A phenylalanine on one helix of the target, a bacterial PqqD family protein, anchors a site made of hydrophobic side chains, polar neighbours and the edge of a strand. The binder is a nanobody. All structures and binding outcomes here are computational predictions, with no assay behind them.

Target sequence: MAILPMPQTALVLVADVSVIFRSDANGGGVLYHPGSDRAYSVNQLGASIWMLLRKEISSGEIISQMQASLSPDNPPSLREDVEAFLASLVENELAHASE

Starting nanobody: DVQLVESGGGLVHPGGSLRLSCAASGRTSSIKLMGWFRQAPGKDREFVAAISSSGFLMYYADSVQGRFTISRDNDKNSVYLQMNSLKPEDTAVYYCAADRDSLGVEEEEEYDYWGRGTQVTVSS

Modelled complex:
Amino acid sequence: MAILPMPQTALVLVADVSVIFRSDANGGGVLYHPGSDRAYSVNQLGASIWMLLRKEISSGEIISQMQASLSPDNPPSLREDVEAFLASLVENELAHASE
Amino acid sequence: DVQLVESGGGLVHPGGSLRLSCAASGRTSSIKLMGWFRQAPGKDREFVAAISSSGFLMYYADSVQGRFTISRDNDKNSVYLQMNSLKPEDTAVYYCAADRDSLGVEEEEEYDYWGRGTQVTVSS
């Protein structure tokens, strides 16, 4: 019997409904949080992750989809970079996490 | 234990472009944010731009939005500031800075490490 490892507290995330995204010609864009009146620039990878956040999605699933999309050219730090980015989104109230 | 070395400064005419580089060495794995500040003669040092450790999230001062682009290289040891459409008011010493957390992105007192600066002069 194979026991699949339980994911460590996989965060389920979703974009804040008030945040406005405007894409640019290079595949990135700008996130605007009207509550804080702050704008944040994202590159193409950040924008791709933002599109996944329009519905609830786990951090593990985000990483899996990004790995598949970038294969075979996955940066060795991709998982860490995605996790840091998601943490920044939550810290800036651009996205919300739950267990 | 982190060292930051700027390069790429110089003299340029209004409307011109320059590309600044900042190379980080030492215990760079603890760095969460890298960015640029500038100080014109007789003025306080002010925030210019910053980029997160992931490279996915960037911040710009209003005065440079749309003209300056911050980026980092594939190995994450260098950060670049592409400065286009330069104006005389962009004349300053530009400092590279790094922070071990991402709080207070525009607040110079929150950055742990600083370079020595590189002069940018925009003059006809």
């Amino acid at each position: 019997m194979a026991i699949l490892p339980m994911p460590q507290t996989a965060l389920v995330l979703v974009a804040d409904v008030s945040v406005i995204f405007r894409s640019d010609a290079n595949g990135g864009g700008v996130l605007y949080h009207p509550g804080s009146d702050r704008a944040y620039s994202v590159n193409q990878l950040g924008a791709s992750i933002w599109m996944l956040l329009r519905k609830e999605i786990s951090s593990g699933e985000i990483i899996s989809q990004m790995q598949a999309s970038l294969s075979p050219d996955n940066p060795p730090s991709l998982r860490e970079d995605v996790e840091a980015f998601l943490a920044s989104l939550v810290e800036n109230e651009l996205a919300h996490a739950s267990e | 234990d982190v060292q930051l070395v700027e390069s790429g400064g110089g003299l340029v005419h209004p409307g011109g472009s320059l590309r600044l580089s900042c190379a980080a060495s030492g215990r760079t794995s603890s760095i969460k944010l890298m960015g640029w500040f500038r100080q014109a003669p007789g003025k306080d040092r002010e925030f210019v731009a910053a980029i997160s450790s992931s490279g996915f999230l960037m911040y710009y001062a209003d005065s440079v939005q749309g003209r300056f682009t911050i980026s980092r290289d594939n190995d994450k040891n260098s950060v670049y500031l592409q400065m286009n459409s330069l104006k005389p008011e962009d004349t300053a010493v530009y400092y590279c800075a790094a922070d071990r957390d991402s709080l207070g992105v525009e607040e110079e007192e929150e950055y742990d490490y600083w370079g020595r600066g590189t002069q940018v002069t925009v003059s006809s």

Numbering is sequential along each chain, with no antibody scheme. Initially, the binder's CDR2 loop makes most of the contacts. Its Phe56 nestles among target Leu45, Ile49, Val82 and Phe85, while the backbones of Phe56 and Met58 hydrogen-bond to target Asn43 and Ser41. Each design mutates the current lead, beginning with this nanobody.

## Design 1: positions 54 and 102

Predicted affinity with phenylalanine in place of Ser54 (CDR2) and histidine in place of Ser102 (CDR3) stands below that of the current lead. The serines respectively touched target Asp81 and hydrogen-bonded to target Glu91. Rings may crowd these spots, but no reliable pose emerges to show it.

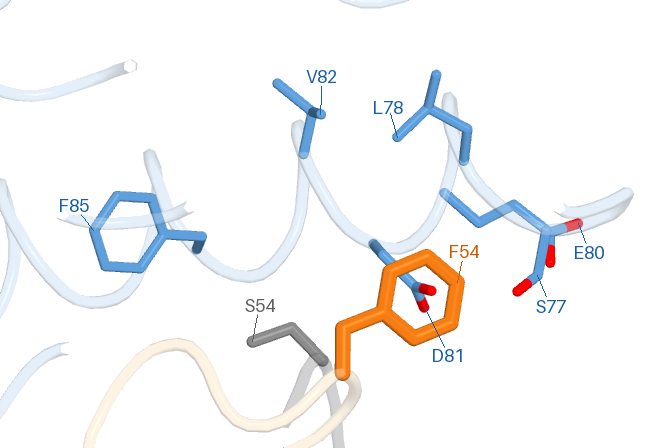
Phenylalanine at 54, overlaid on the earlier pose near Asp81 and Phe85, with the old side chain gray, the new one orange and target residues blue. The close-ups each come from a single predicted structure, whose polar contacts are dashed; the text follows the consensus of the predictions, so the two can differ.

## Design 2: positions 56 and 57

With glutamine in place of Phe56 and tyrosine in place of Leu57, both in CDR2, modelled binding appears diminished. Leu57 lay against target Tyr40 and Phe85. The variant's pose is uncertain, though a polar amide plausibly suits Phe56's hydrophobic pocket poorly.

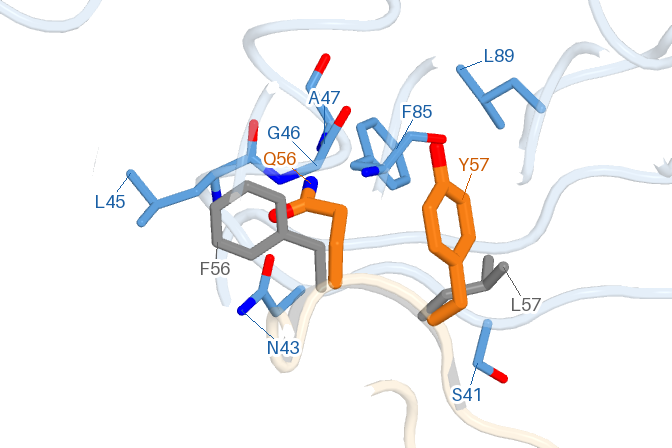
Glutamine at 56 and tyrosine at 57, overlaid on the earlier pose near Leu45, Phe85 and Leu89.

## Design 3: positions 56, 59, 102 and 103

Combining threonine in place of Phe56, tryptophan in place of Tyr59 (CDR2), and arginine in place of both Ser102 and Leu103 (CDR3) is likely a setback for predicted binding. Tyr59 rested on target Tyr40, and Leu103 grazed target Glu91. Threonine may underfill the pocket, but the variant cannot be placed confidently and no mutation is isolated.

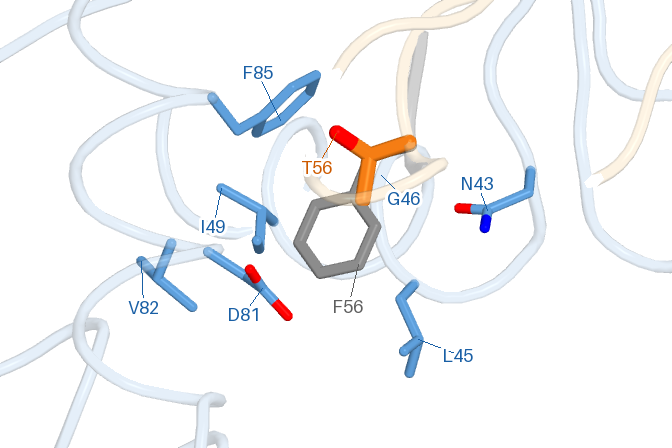
Threonine at 56, overlaid on the earlier pose among Leu45, Ile49 and Phe85.

## Design 4: position 52

Aspartate in place of Ser52, in CDR2, probably improves modelled binding greatly. The serine had no lasting contact, whereas aspartate touches target Ser88 and hydrogen-bonds to it, a carboxylate being a good acceptor for a hydroxyl. Binder Lys32 also gains a salt bridge to target Glu91, and Tyr59 a hydrogen bond to target Asn92, suggesting better seating overall. This becomes the lead.

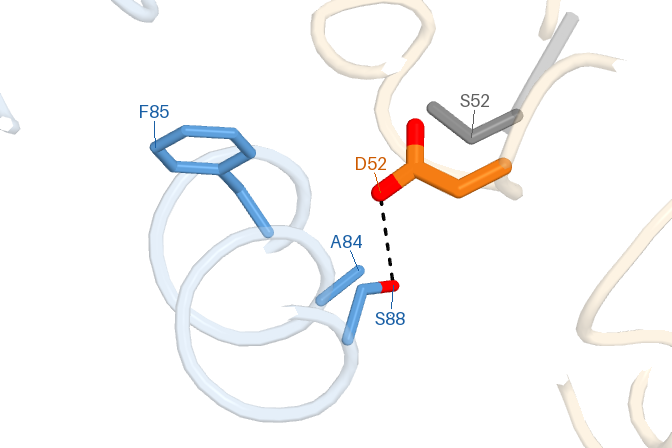
Aspartate at 52 beside Ala84, Phe85 and Ser88.

## Design 5: position 57

For phenylalanine in place of Leu57, the computed result is a large loss in binding relative to the current lead. The ring keeps leucine's contacts with target Tyr40, Phe85 and Ser88 and adds Val42 and Leu89. However, the new Lys32 and Tyr59 bonds disappear, along with Asp52's packing, so the extra bulk may unseat its neighbours here.

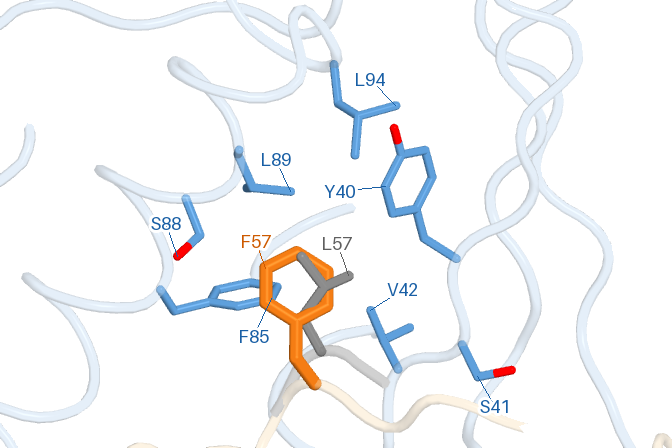
Phenylalanine at 57 among Tyr40, Val42, Phe85 and Leu89.

## Design 6: positions 54, 56, 102 and 103

Introducing arginine in place of Ser54, tyrosine in place of Phe56, asparagine in place of Ser102 and phenylalanine in place of Leu103 sharply lowers predicted affinity. Ser54 sat against target Asp81, Ala84 and Phe85. Crowding there, or burying a hydroxyl at 56, could be costly, but no dependable pose distinguishes the causes.

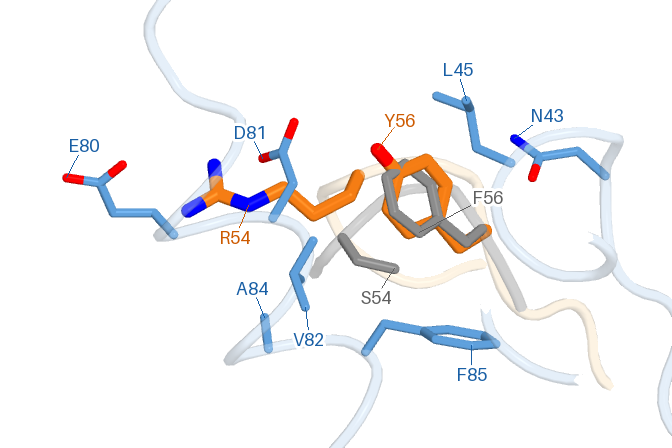
Tyrosine at 56 and arginine at 54 near Leu45, Asp81 and Phe85.

## Design 7: position 102

Expected affinity with leucine in place of Ser102 stands above that of the current lead. A hydrogen bond to target Glu91 gives way to packing against Ser88 and Glu91. Covering this helix surface may be worth more than an exposed bond that competes with water. Leu102 is kept.

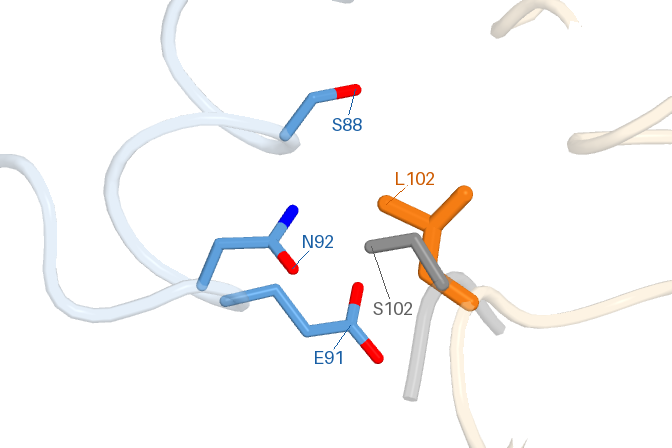
Leucine at 102 near Ser88, Glu91 and Asn92.

## Design 8: positions 54 and 56

With tryptophan in place of Ser54 and serine in place of Phe56, modelled binding appears greatly diminished. No trustworthy pose results. The pair presumably adds bulk against the target helix while vacating the pocket lined by Leu45, Ile49 and Phe85.

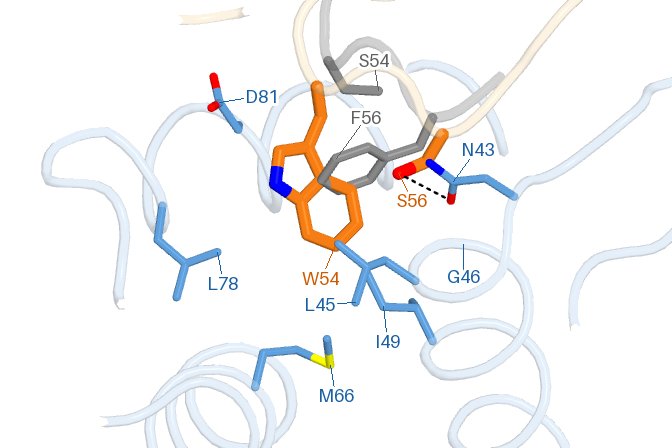
Serine at 56 and tryptophan at 54 near Leu45, Ile49 and Asp81.

## Design 9: positions 52, 54, 103 and 106

Leucine in place of Ser54, with glycine in place of Asp52, Leu103 and Glu106 (CDR3), is likely a major setback for predicted binding. Glu106 had no stable contact, but Asp52 supplied the bond to target Ser88. Losing it and loosening the loops could both matter, though the pose is unresolved.

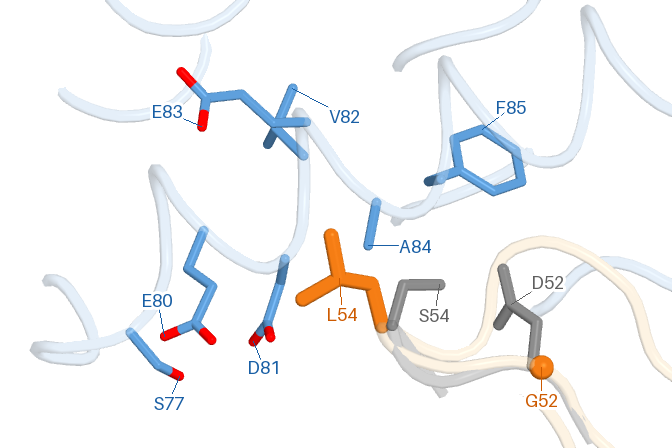
Leucine at 54 and glycine at 52, overlaid on the earlier pose near Asp81, Ala84 and Phe85.

## Design 10: position 103

Serine in place of Leu103 probably makes no difference to computed binding. Either side chain merely brushes target Glu91, so little is exchanged. The lead is unchanged.

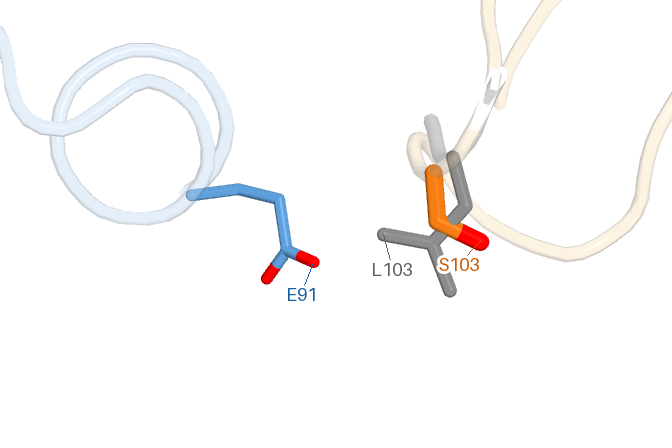
Serine at 103 near Glu91.

## Design 11: position 55

For lysine in place of Gly55, in CDR2, the predicted result is weaker binding than the current lead's. Lysine forms a salt bridge with target Asp81, but glycine's backbone bond to target Asn43 goes, as does the Asp81 bridge from binder framework residue Lys76. Asp52 and Phe56 also lose some packing. The new charge seems only to replace an existing bridge while disturbing the loop.

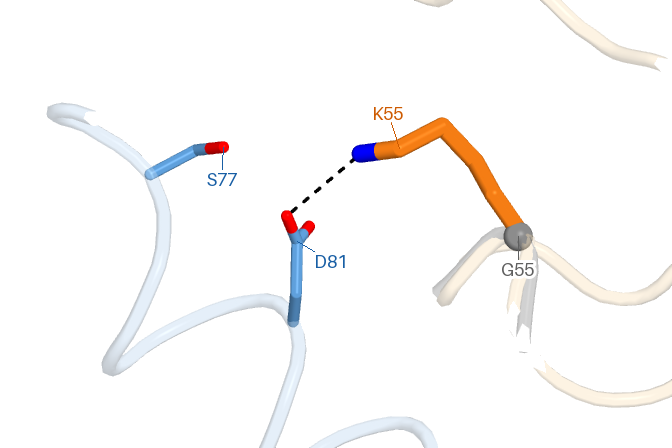
Lysine at 55 near Ser77 and Asp81.

## Design 12: position 108

Introducing alanine in place of Glu108, in CDR3, leaves predicted affinity about the same. Neither residue engages the target consistently, and the lead stays.

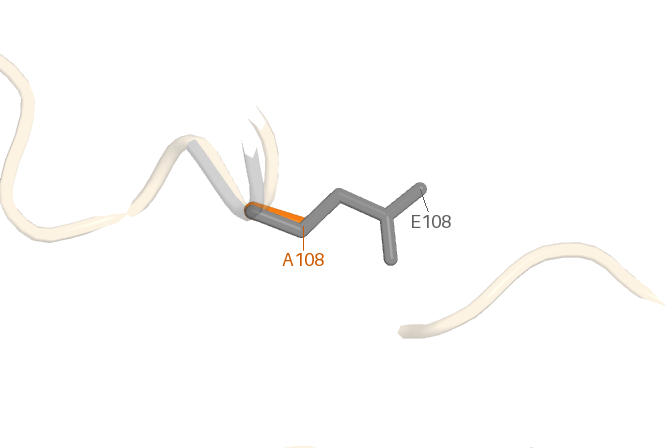
Alanine at 108, with no target residue close enough to draw.

## Design 13: position 52

Predicted affinity with valine in place of Asp52 stands far below that of the current lead. Valine's side chain cannot hydrogen-bond to target Ser88, which may explain why no convincing pose remains.

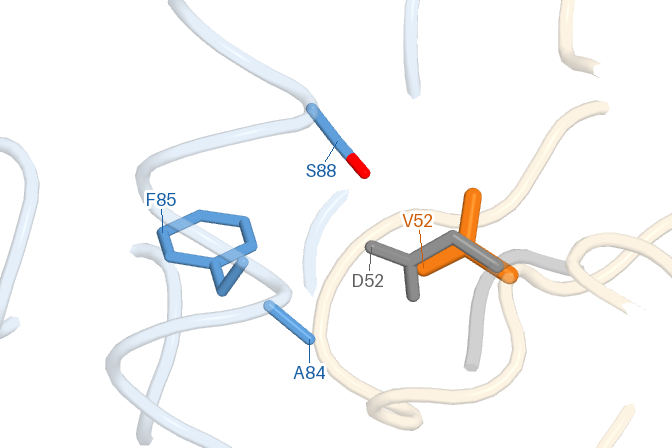
Valine at 52 beside Ala84, Phe85 and Ser88.

## Design 14: positions 57 and 103

With phenylalanine in place of Leu57 and serine in place of Leu103, modelled binding appears enhanced. The ring retains contact with target Tyr40, Phe85 and Ser88 and extends to Leu89, Asn92 and Leu94, this time without costing contacts elsewhere. Ser103 still only skims target Glu91. Unlike design 5, this binder has Leu102 and Ser103, so the ring's value seems to depend on its CDR3 context. Both mutations are carried forward.

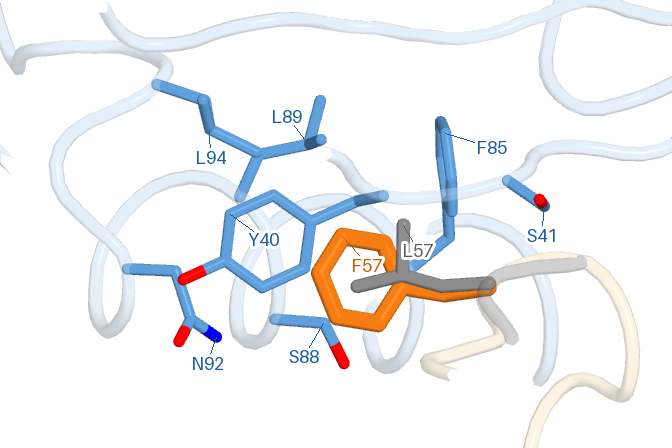
Phenylalanine at 57 among Tyr40, Phe85, Leu89, Asn92 and Leu94.

## Design 15: positions 56 and 57

Methionine in place of Phe56 with valine in place of Phe57 is likely a severe setback for predicted binding. Methionine preserves the pocket contacts and backbone bond, but valine reaches only target Phe85. Lost packing at 57 is the likelier cause, although the mutations are not separated.

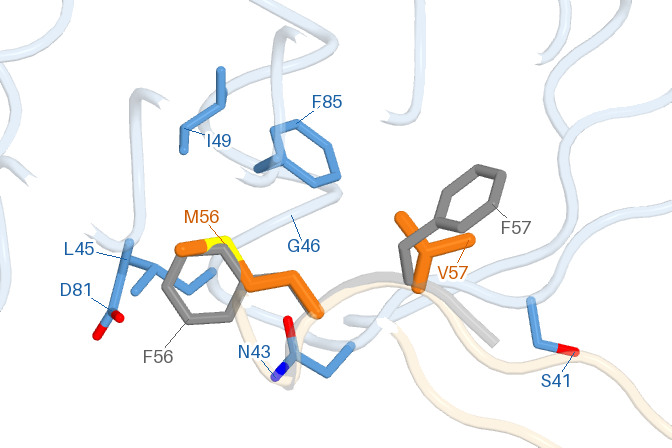
Methionine at 56 and valine at 57 near Leu45, Ile49 and Phe85.

## Design 16: position 52

Glutamate in place of Asp52 probably impairs modelled binding severely. It still hydrogen-bonds to target Ser88 but no longer packs against it. Binder Phe56 and Phe57 pick up target Val82 and Val42 while losing packing on Asn43 and Asn92, and Leu102 leaves Glu91. The extra methylene apparently shifts the interface, so length matters as well as charge.

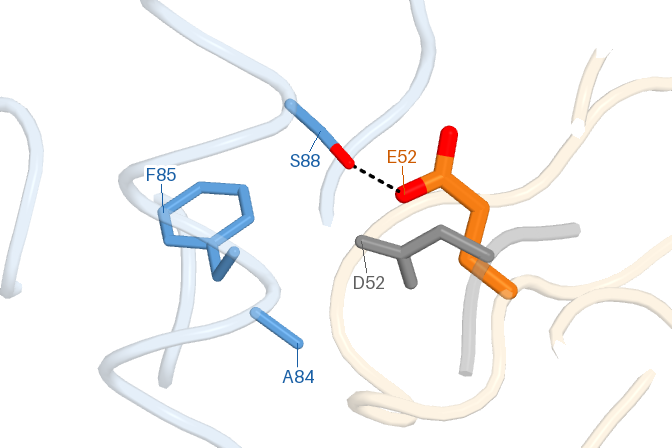
Glutamate at 52 beside Ala84, Phe85 and Ser88.

## Design 17: positions 33, 99, 101 and 108

For isoleucine in place of Leu33 (CDR1), with leucine in place of Asp99, serine in place of Asp101 and alanine in place of Glu108 (all CDR3), the computed result is a gain in binding. None of these positions holds a steady target contact before or after, so direct contacts do not explain it. Reduced negative charge or altered loop shape might contribute. All four are kept.

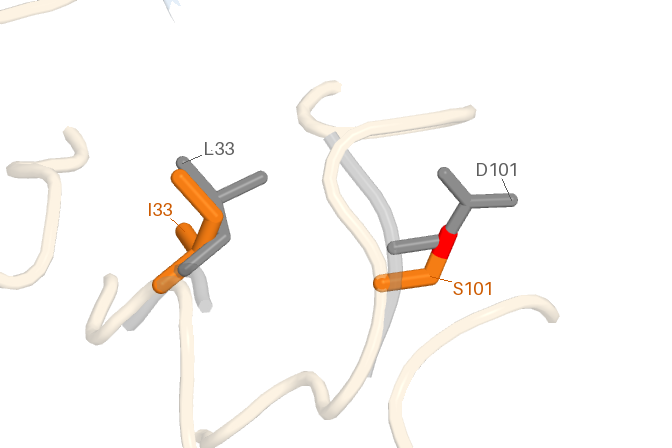
Serine at 101 and isoleucine at 33, with no target residue close enough to draw.

## Design 18: position 59

Introducing valine in place of Tyr59 lowers predicted affinity. Valine still touches target Tyr40, and Asp52 regains packing on Ser88, but the hydrogen bond to target Asn92 is gone. Tyrosine's reach and hydroxyl seem to matter.

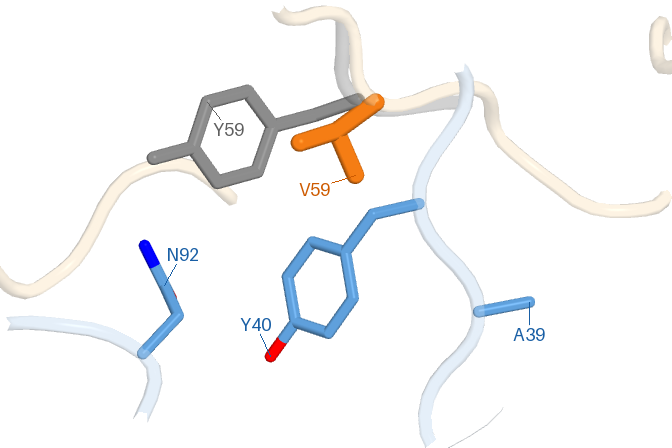
Valine at 59 near Ala39, Tyr40 and Asn92.

## Design 19: position 103

Expected affinity with isoleucine in place of Ser103 stands below that of the current lead. In this lead, serine hydrogen-bonds to target Glu91, whereas isoleucine lies against target Arg38. Leucine was tolerated before that bond formed, so its loss is a likelier explanation than hydrophobicity itself.

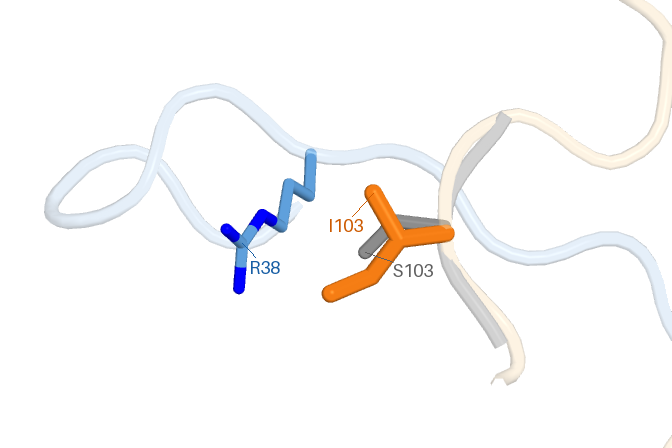
Isoleucine at 103 near Arg38, with the earlier binder overlaid on the new pose.

## What the target favors

Design 17 is the best overall, with a confidently modelled interface and predicted binding far stronger than the starting nanobody's.

Final sequence: DVQLVESGGGLVHPGGSLRLSCAASGRTSSIKIMGWFRQAPGKDREFVAAIDSSGFFMYYADSVQGRFTISRDNDKNSVYLQMNSLKPEDTAVYYCAALRSLSGVEEAEEYDYWGRGTQVTVSS

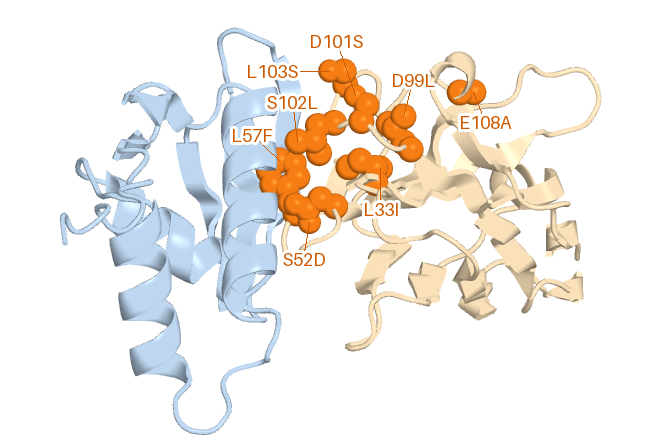
The final complex, with the target pale blue, the binder pale orange and side chains that differ from the start as orange spheres.

The predictions favor an interface carried by CDR2. Binder Phe56 fills the pocket beside target Leu45, Ile49 and Phe85, and Phe57 spans Tyr40 to Leu94, a ring favored only with Leu102 and Ser103 present. Short, polar Asp52 bonds to target Ser88, and Tyr59 to Asn92. Gly55 and the backbones of 56 and 58 engage target Asn43 and Ser41, while Lys76 pairs with Asp81. In CDR3, a hydrophobic leucine at 102 and a small hydrogen-bond donor at 103 suit the surface around target Glu91.

The predictions disfavor a longer or nonpolar side chain at 52, lysine at 55, valine at 59 and isoleucine at 103. Enlarging Ser54, replacing Phe56 and shrinking Phe57 also look unpromising, although each is tried only alongside other mutations.